User: Which surface of this Actinomycetota class IV aminotransferase does the nanobody cover?

Target: MSVLGDFYRLEDGELTPVIESFAEVQLKVADSWLVDEGRVRSFDAHLERFGSWVVSEDSRQQQYLPGYFAEIRRILPRVGRWFPRMEYHAEQPADLRLYLRLREAPEKVNSLTLWTYPEADPRHNPTVKGPDLSLCQQLRRHANMNGADEAVITDSRGFVAEGALSALVWWRGDVLCSSNDQTKWLASITRDEVFSIANQMGFEVRVENVKPSDLASLPVWALSSLNGIMPVRSWIGVADDLPESSNLDAFLKRLKLLGTQLG

Starting nanobody: QVQLQESGGGLVQPGGSLRLSCAASGFTFSSYVMYWVRQAPEKGLEWVSTIFARSLVAYYKDSVKGRFTVSRDNAKNTLYLQMNSLKPEDAAQYYCAARLDWDDDYELYRGQGTQVTVSS

The two are predicted to dock like this:
């Protein structure tokens, strides 16, 4: 398997390196996942989610997506830890909009401190990754300035939606809970994996509306494609020390087993 | 403040060898992916090789694979390109390059370049 650089564009059926500079104007869709020694969790789900979002932006892209996905499978590294990102750049000509950014993964994060963003949800398209990506990174930087690792976004009623770059779940005894469907949030592939594990292990899964204060004494997990499950250690203004779930180690082991080797 | 300075180019006969160097400063070299790109007269910029910062995994354009070797010395902030079995089609201005923003860098920073000429 050869990789031809770190930033690629689909051109004439092949991913070719992009070496020209251009001003990014319209990153409409993005999707990222971890490649760990050639193993990927839910790779087809990431491809399907990206493809469906791209087609909803421009149905002409349907003809390019199968070749784009085949080229991604061809060039992804099989050694090391990588965090690639598929990107759709709507300002480019219709046949030159599909990009892959190949990135070495940052160090794994094993636990988090949360900070609730104090203003209304500033995102425009919270159910699609891409348009608000820069804004979400800015929100996380604000959390960092406040001594936390992640910003929690709430809806107009004050109910928890998600982290800026993570999904949130919590335990009520043996019931694994997440935000109600009416709260706008990104459909997280990692949360789907964790819910599937919960179902297989016989745990009940529920959705509910909660405010941050409602979670002050419960185990909370942050979920991302990069880091998997990150237990929340503390939550500024909510709880100095959150309990740990006794289920953590079992879920970490099962999540790791979901990885499949790239062929 | 970012500086990339290429050297080691010159005139060589077909089948010969050259070693290019690139001295980097003004950024944390050991954290960033580095590239060699080239441009022949009246042609567009062409990717030659990539080397990743931590894994040191290296990749090559097919036409140079087996003949060129990219390497880096992170302690000396230096990137290298060993070019063996040079062909006339390898003649070009060679540039060392980097992308310096982890998440949003759509710009490729490059140096002034060093000329490689292959002729009998």
């Amino acid at each position: 398997m050869s990789v031809l650089g770190d930033f690629y564009r689909l051109e004439d059926g092949e991913l070719t390196p992009v070496i020209e500079s251009f001003a990014e104007v319209q990153l409409k869709v993005a999707d990222s996942w971890l490649v760990d020694e050639g193993r990927v969790r839910s790779f087809d789900a990431h491809l399907e989610r990206f493809g469906s979002w791209v087609v909803s932006e421009d149905s002409r892209q349907q003809q390019y997506l199968p070749g784009y996905f085949a080229e991604i499978r061809r060039i992804l590294p099989r050694v090391g830890r990588w965090f690639p990102r598929m990107e759709y750049h709507a300002e480019q000509p219709a046949d030159l909009r599909l990009y892959l950014r190949l990135r070495e993964a940052p160090e794994k994060v094993n636990s988090l401190t949360l900070w609730t963003y104090p203003e209304a949800d500033p995102r425009h398209n919270p159910t699609v990754k891409g348009p608000d990506l820069s804004l979400c990174q800015q929100l996380r930087r604000h959390a960092n300035m406040n001594g936390a690792d992640e910003a929690v976004i709430t809806d107009s009623r004050g109910f928890v939606a998600e982290g800026a770059l993570s999904a949130l779940v919590w335990w009520r005894g043996d019931v694994l809970c997440s935000s109600n469907d009416q709260t706008k949030w990104l459909a997280s592939i990692t949360r789907d994996e964790v819910f599937s594990i919960a179902n297989q292990m016989g745990f009940e899964v529920r959705v509910e509306n909660v405010k941050p204060s409602d979670l002050a004494s419960l185990p909370v997990w942050a979920l991302s494609s990069l880091n998997g499950i990150m237990p929340v250690r503390s939550w500024i203004g909510v709880a100095d020390d959150l309990p740990e779930s006794s289920n953590l180690d079992a879920f970490l082991k099962r999540l790791k087993l979901l990885g499949t080797q790239l062929g | 403040q970012v500086q990339l300075q290429e050297s080691g180019g010159g005139l060589v006969q077909p089948g010969g060898s050259l070693r290019l160097s690139c001295a980097a400063s003004g950024f944390t070299f050991s954290s960033y992916v580095m590239y060699w790109v080239r441009q022949a007269p009246e042609k567009g910029l062409e990717w030659v090789s990539t080397i990743f910062a931590r894994s040191l995994v290296a990749y090559y354009k097919d036409s140079v694979k087996g003949r060129f070797t990219v390497s880096r010395d992170n302690a000396k902030n230096t990137l290298y390109l060993q070019m063996n079995s040079l062909k006339p089609e390898d003649a070009a201005q060679y540039y060392c390059a980097a992308r310096l923003d982890w998440d949003d860098d759509y710009e490729l920073y490059r140096g002034q370049g060093t000329q490689v000429t292959v002729s009998s």

Advisor: It covers target loops and strands around V3–F7, V18–F22, W82–H89 and R101–P106, numbering each chain sequentially. All structures and binding effects here are computed estimates, untested by experiment.

User: Binder F52 touches target W82, S55 hydrogen-bonds to target E104, R99 pairs with target D6, and Y106 lies against target F7. Do F52→Y, S55→N, R99→K and Y106→T make it stick better?

Advisor: No, predicted binding is worse, so the start remains the reference. No reliable pose emerges to explain why.

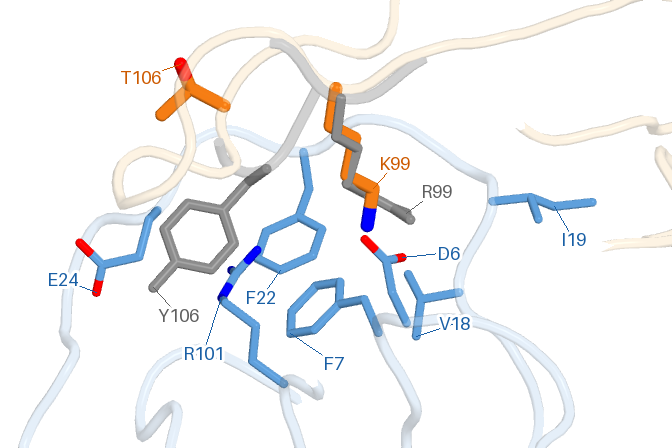
Y106→T and R99→K are overlaid on the earlier pose near target D6, F7 and F22, with old side chains gray, new ones orange and target residues blue. Throughout, dashed lines are the polar contacts of just the one model drawn; some don't hold up in repeat predictions, and the text doesn't count them.

User: Binder D103 forms a salt bridge with target R103, and Y106 hydrogen-bonds to target E87. Do D103→Q and Y106→W strengthen or weaken the complex?

Advisor: They are predicted to weaken it. The candidate's placement is uncertain, and neither mutation can be blamed alone.

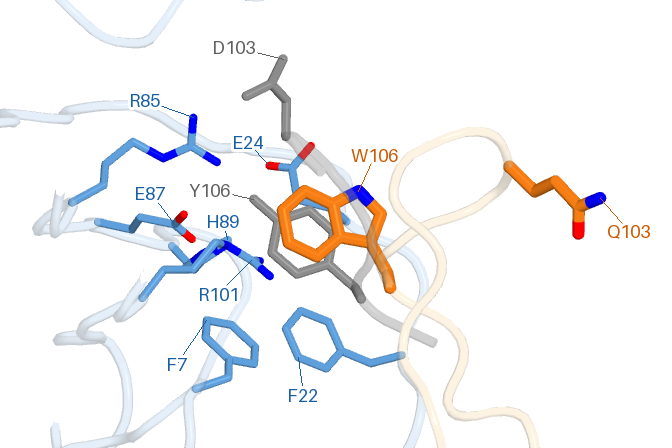
Y106→W and D103→Q are overlaid on the earlier pose near target F7, R85 and E87.

User: Binder F52 and R54 touch target E104, while R99 and L108 meet target D6 and I19, respectively. Do F52→T, R54→F, R99→I and L108→N push affinity up or down?

Advisor: Far down, in the prediction. There is no dependable pose, though isoleucine cannot keep arginine's salt bridge, which may contribute.

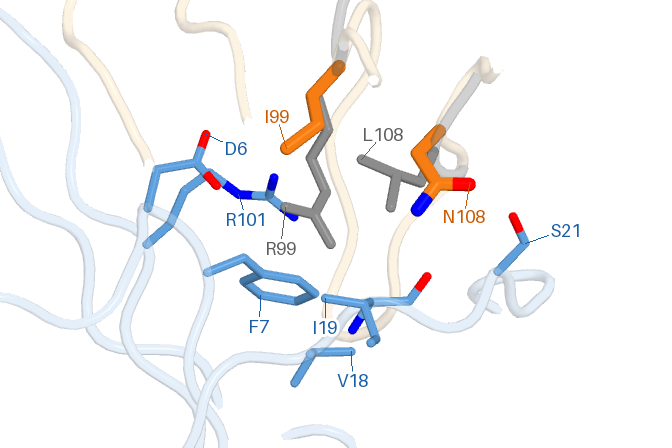
R99→I and L108→N are overlaid on the earlier pose near target D6 and I19.

User: Binder V33 grazes target D6, F52 and R99 contact it, and D103 pairs with target R103. What is expected of V33→Q, F52→N, R99→H and D103→Y?

Advisor: Binding is likely impaired relative to the reference. The modelled arrangement is too uncertain to supply a reason.

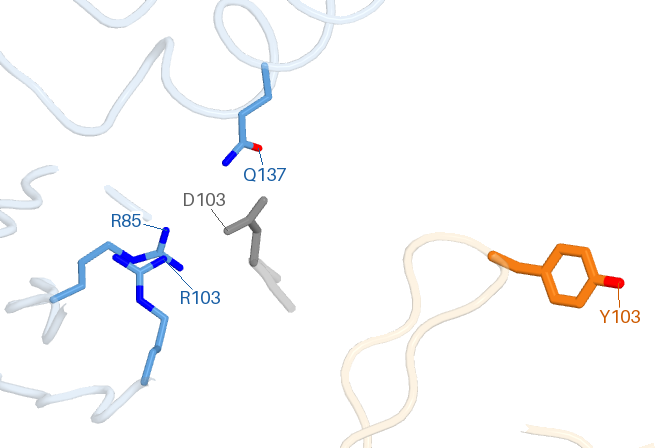
D103→Y is overlaid on the earlier pose near target R85, R103 and Q137.

User: Binder D101 has no stable contact, while D103 bonds to target R85, R103 and Q137. True or false: D101→Q and D103→S would cost some binding.

Advisor: False; predicted binding rises greatly, and this candidate becomes the reference. The pose shifts, binder Q101 hydrogen-bonds to target E24, and S103 has no lasting partner. Removing two negative charges from an acidic CDR3 may let it settle better, but their effects are not separated.

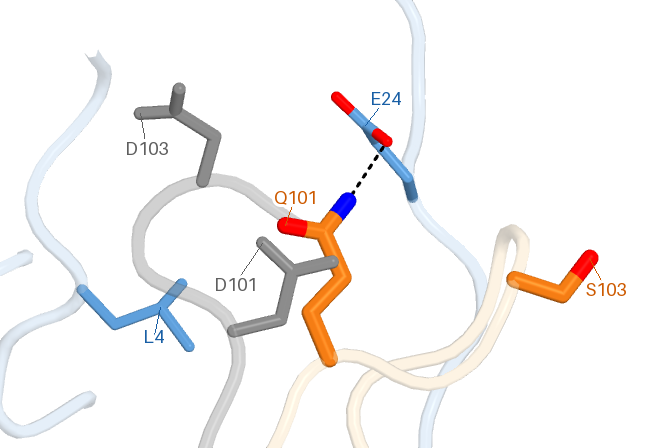
D103→S and D101→Q appear near target L4 and E24, with the old binder overlaid on the new pose.

User: Now binder R54 bonds to target E104 and A105, L56 grazes target E104, W102 lacks steady contacts, and Y106 touches target L4, F22 and E24. What's the verdict on R54→I, L56→W, W102→Y and Y106→W?

Advisor: Favourable: modelled binding improves, and all four carry forward. In a shifted pose, binder Y102 lies against target R103, E104 and P106, while W106 reaches target F7, E87, H89 and R101. Binder I54 keeps target E104, which W56 only brushes. The added CDR3 packing may explain the gain, though no mutation is isolated.

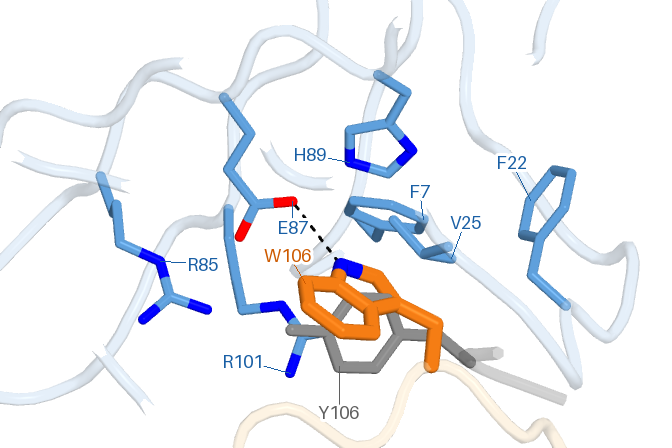
Y106→W appears near target F7, F22 and E87, with the old binder overlaid on the new pose.

User: Binder A53, I54 and Y102 all hydrogen-bond to target E104, and W106 to target E87. Do A53→P, I54→R, Y102→S and W106→Y improve binding?

Advisor: No, predicted binding stays roughly where it was, and the reference stands. Binder P53 loses its backbone bond and S102 most of its contacts, while R54 and Y106 add bonds to target A105 and R85, respectively. Gains and losses may cancel.

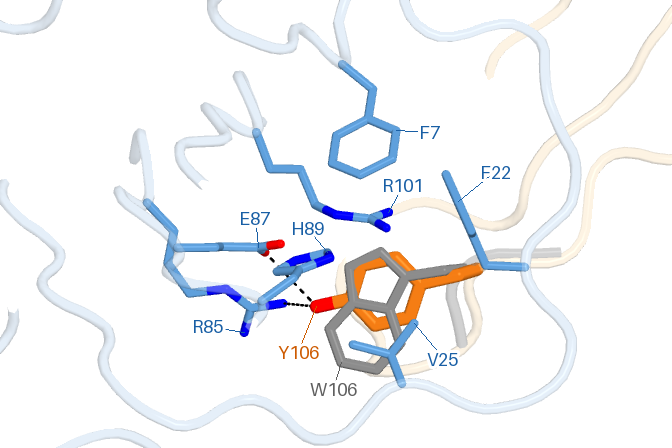
W106→Y is shown with target F7, R85 and E87.

User: Binder I54 rests against target E104, and Y102 against target R103, E104 and P106. Do just I54→R and Y102→S strengthen or weaken the complex?

Advisor: They weaken it in the prediction. Binder R54 keeps only its backbone bond, and S102 holds nothing steadily. Lost packing is a plausible cause, apparently offset in the previous candidate by one or both additional mutations.

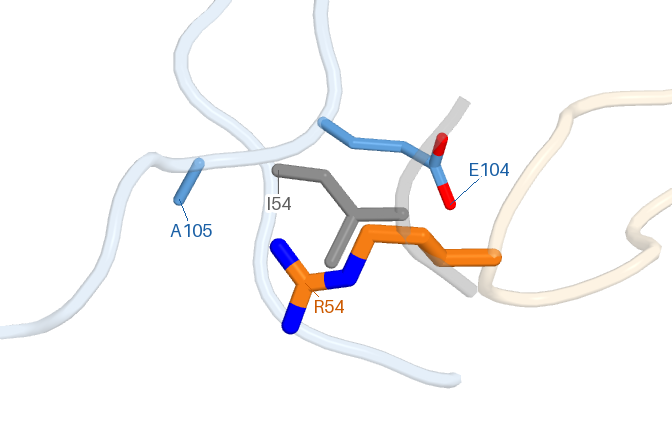
I54→R is shown with target E104 and A105.

User: Binder I54 touches target E104, and W106 sits among target F7, F22, H89 and R101. Which way do I54→R and W106→R move affinity?

Advisor: Computed affinity goes sharply down. Binder R106 forms a salt bridge with target E87, but loses target H89 and R101 and approaches the positive target R85. This pocket seems to prefer an aromatic ring, although I54→R may share the blame.

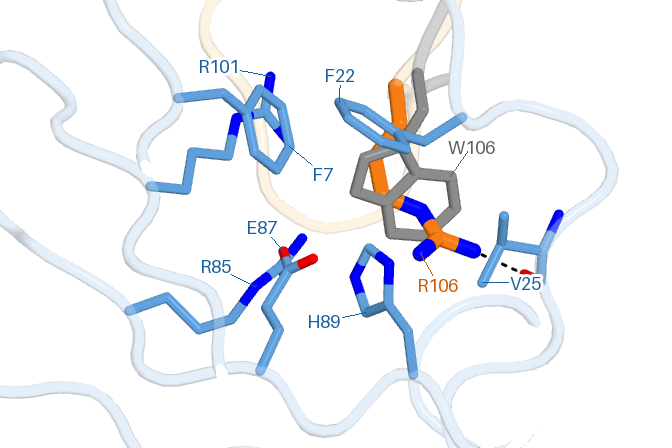
W106→R is shown with target F7, R85 and E87.

User: Binder W106 occupies that pocket and hydrogen-bonds to target E87. Report the expected outcome of W106→Y alone.

Advisor: Predicted binding improves, making this the reference. Binder Y106 retains target F7, F22, H89, R101 and the E87 bond, giving up target V25 and L27. Binder Y35 gains contacts with target G5, D6 and I19, so the smaller ring may help the rest of the interface seat.

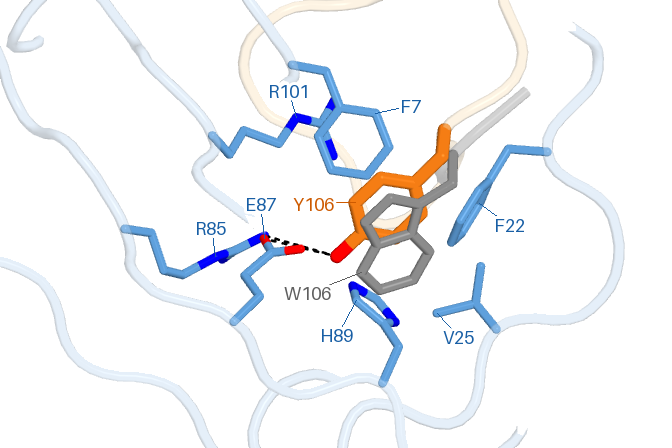
W106→Y is shown with target F22, V25, E87 and H89.

User: Binder F52 nestles among target D6, W82, L102 and E104. True or false: F52→M would cost binding.

Advisor: True, and the predicted loss is large. Binder M52 no longer reaches target L102, and binder Y35 and W47 lose bonds to the target backbone. A flexible chain probably supports this patch less well than a flat, rigid ring.

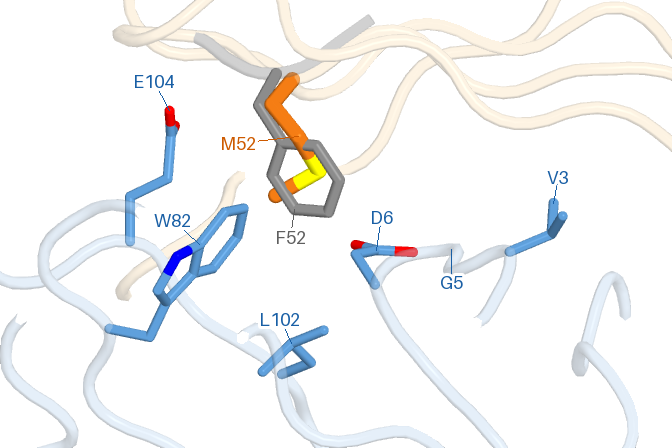
F52→M is shown with target D6, W82 and L102.

User: Binder F52 fills that same patch, and L108 touches target I19. What's the verdict on F52→R with L108→Y?

Advisor: Unfavourable, with far weaker predicted binding. No trustworthy pose results. Placing a charge beside target W82 and L102 could be costly, but the tyrosine's share is unknown.

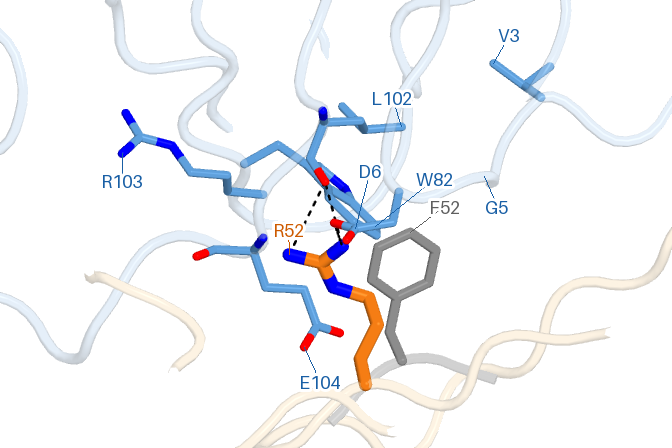
F52→R is shown with target W82, L102 and E104.

User: Binder Y106 contacts target F7, F22, E87, H89 and R101. Does Y106→G make the nanobody stick better?

Advisor: No, modelled binding is much worse. Glycine merely brushes target S21, and the pose shifts. Emptying the pocket probably explains this, perhaps along with a floppier loop.

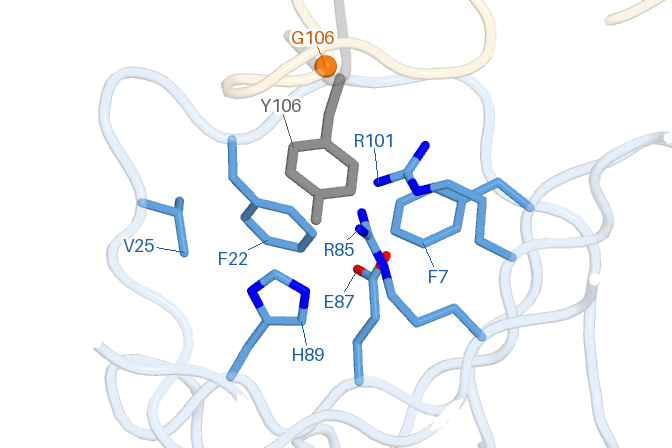
Y106→G is shown with target F7, F22 and H89.

User: Binder A53, I54 and Q101 hydrogen-bond to target E104, while D105 grazes target R101. Do A53→P, I54→R, Q101→S and D105→S strengthen or weaken the complex?

Advisor: They are expected to weaken it greatly. The binder shifts, with S101 moving to target L4 and S105 skimming target F22–E24. Binder R54 gains a salt bridge to target E104, but the hydrogen bonds lost at binder positions 53 and 101 may matter more. Proline has no backbone NH to donate.

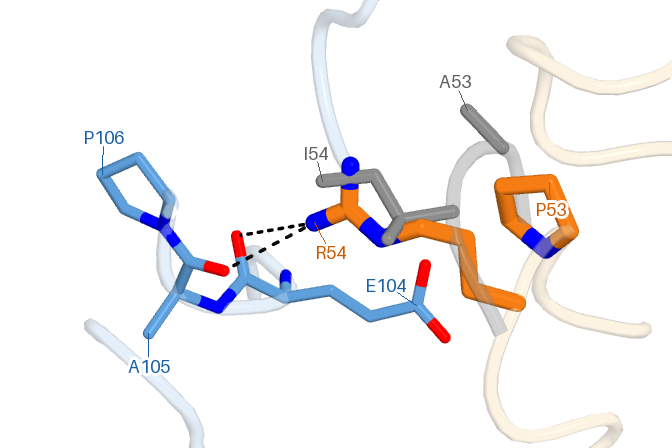
I54→R and A53→P are shown with target E104, A105 and P106.

User: Binder I54 lies against target E104, and L100 bonds through its backbone to target R101. Do I54→R and L100→D push affinity up or down?

Advisor: Down, as predicted by the model. Both positions keep their backbone bonds, and binder R54 adds target A105 and P106. These contacts don't explain the decline, though binder Y35 and Q101 lose some packing elsewhere.

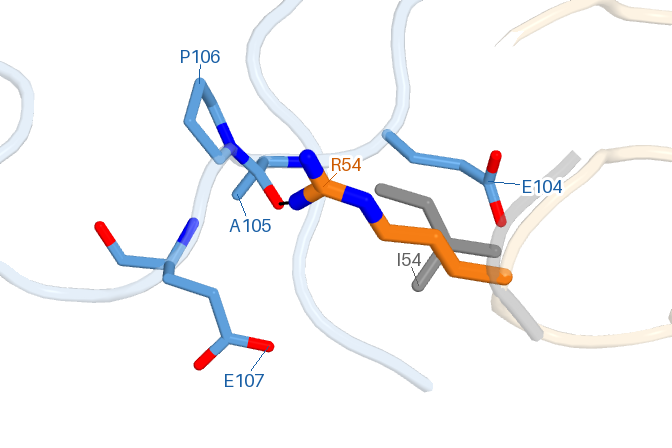
I54→R is shown with target E104, A105 and P106.

User: Binder A53, I54, Q101 and Y102 all engage target E104. What is expected of A53→P, I54→R, Q101→S and Y102→W?

Advisor: Predicted binding is greatly impaired relative to the reference. The pose shifts, and although binder R54 pairs with target E104, P53 loses its backbone bond and neither S101 nor W102 keeps a steady contact. Releasing this target loop from CDR3 is a likely cause.

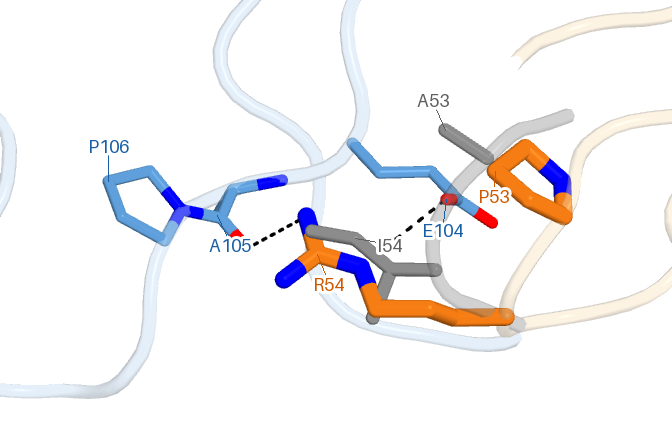
I54→R and A53→P appear beside target E104, A105 and P106.

User: Which candidate comes out best overall?

Advisor: The one carrying R54→I, L56→W, D101→Q, W102→Y and D103→S, with binder position 106 back at tyrosine. It has a confidently modelled interface and is predicted to bind far better than the start.

Its sequence: QVQLQESGGGLVQPGGSLRLSCAASGFTFSSYVMYWVRQAPEKGLEWVSTIFAISWVAYYKDSVKGRFTVSRDNAKNTLYLQMNSLKPEDAAQYYCAARLQYSDDYELYRGQGTQVTVSS

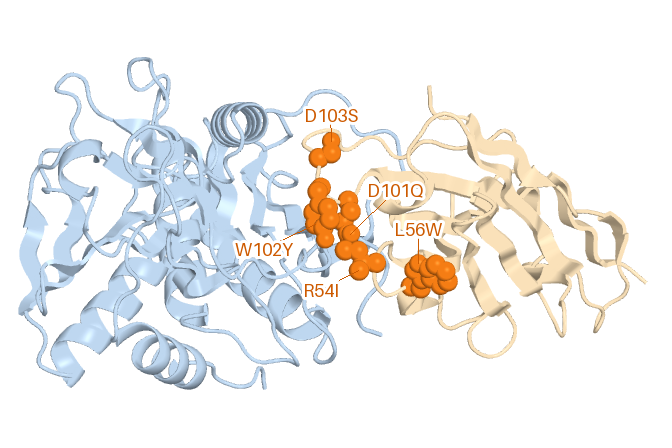
The whole final complex shows the target in pale blue, the binder in pale orange and side chains that differ from the start as orange spheres.

User: What does this target want from a binder?

Advisor: The predictions favor two aromatic anchors, both supported by single mutations. At binder position 52, phenylalanine suits target W82 and L102 far better than methionine. At 106, tyrosine fits among target F7, F22 and H89 and bonds to target E87, beating tryptophan and far surpassing glycine.

They also favor surrounding target E104 with hydrogen bonds from the binder's 53–55 backbone, S55, Q101 and Y102, with a small neutral residue at binder 103. That evidence comes from grouped mutations. Judging by contacts, binder R99 supplies a positive partner for target D6, while binder Y35, V37, L45, W47 and L108 give target I19 a hydrophobic cover.

The predictions argue against removing either anchor ring, shrinking binder Q101 or Y102, or restoring both aspartates at 101 and 103. An extra salt bridge appears to be a poor trade when it comes with lost packing and hydrogen bonds.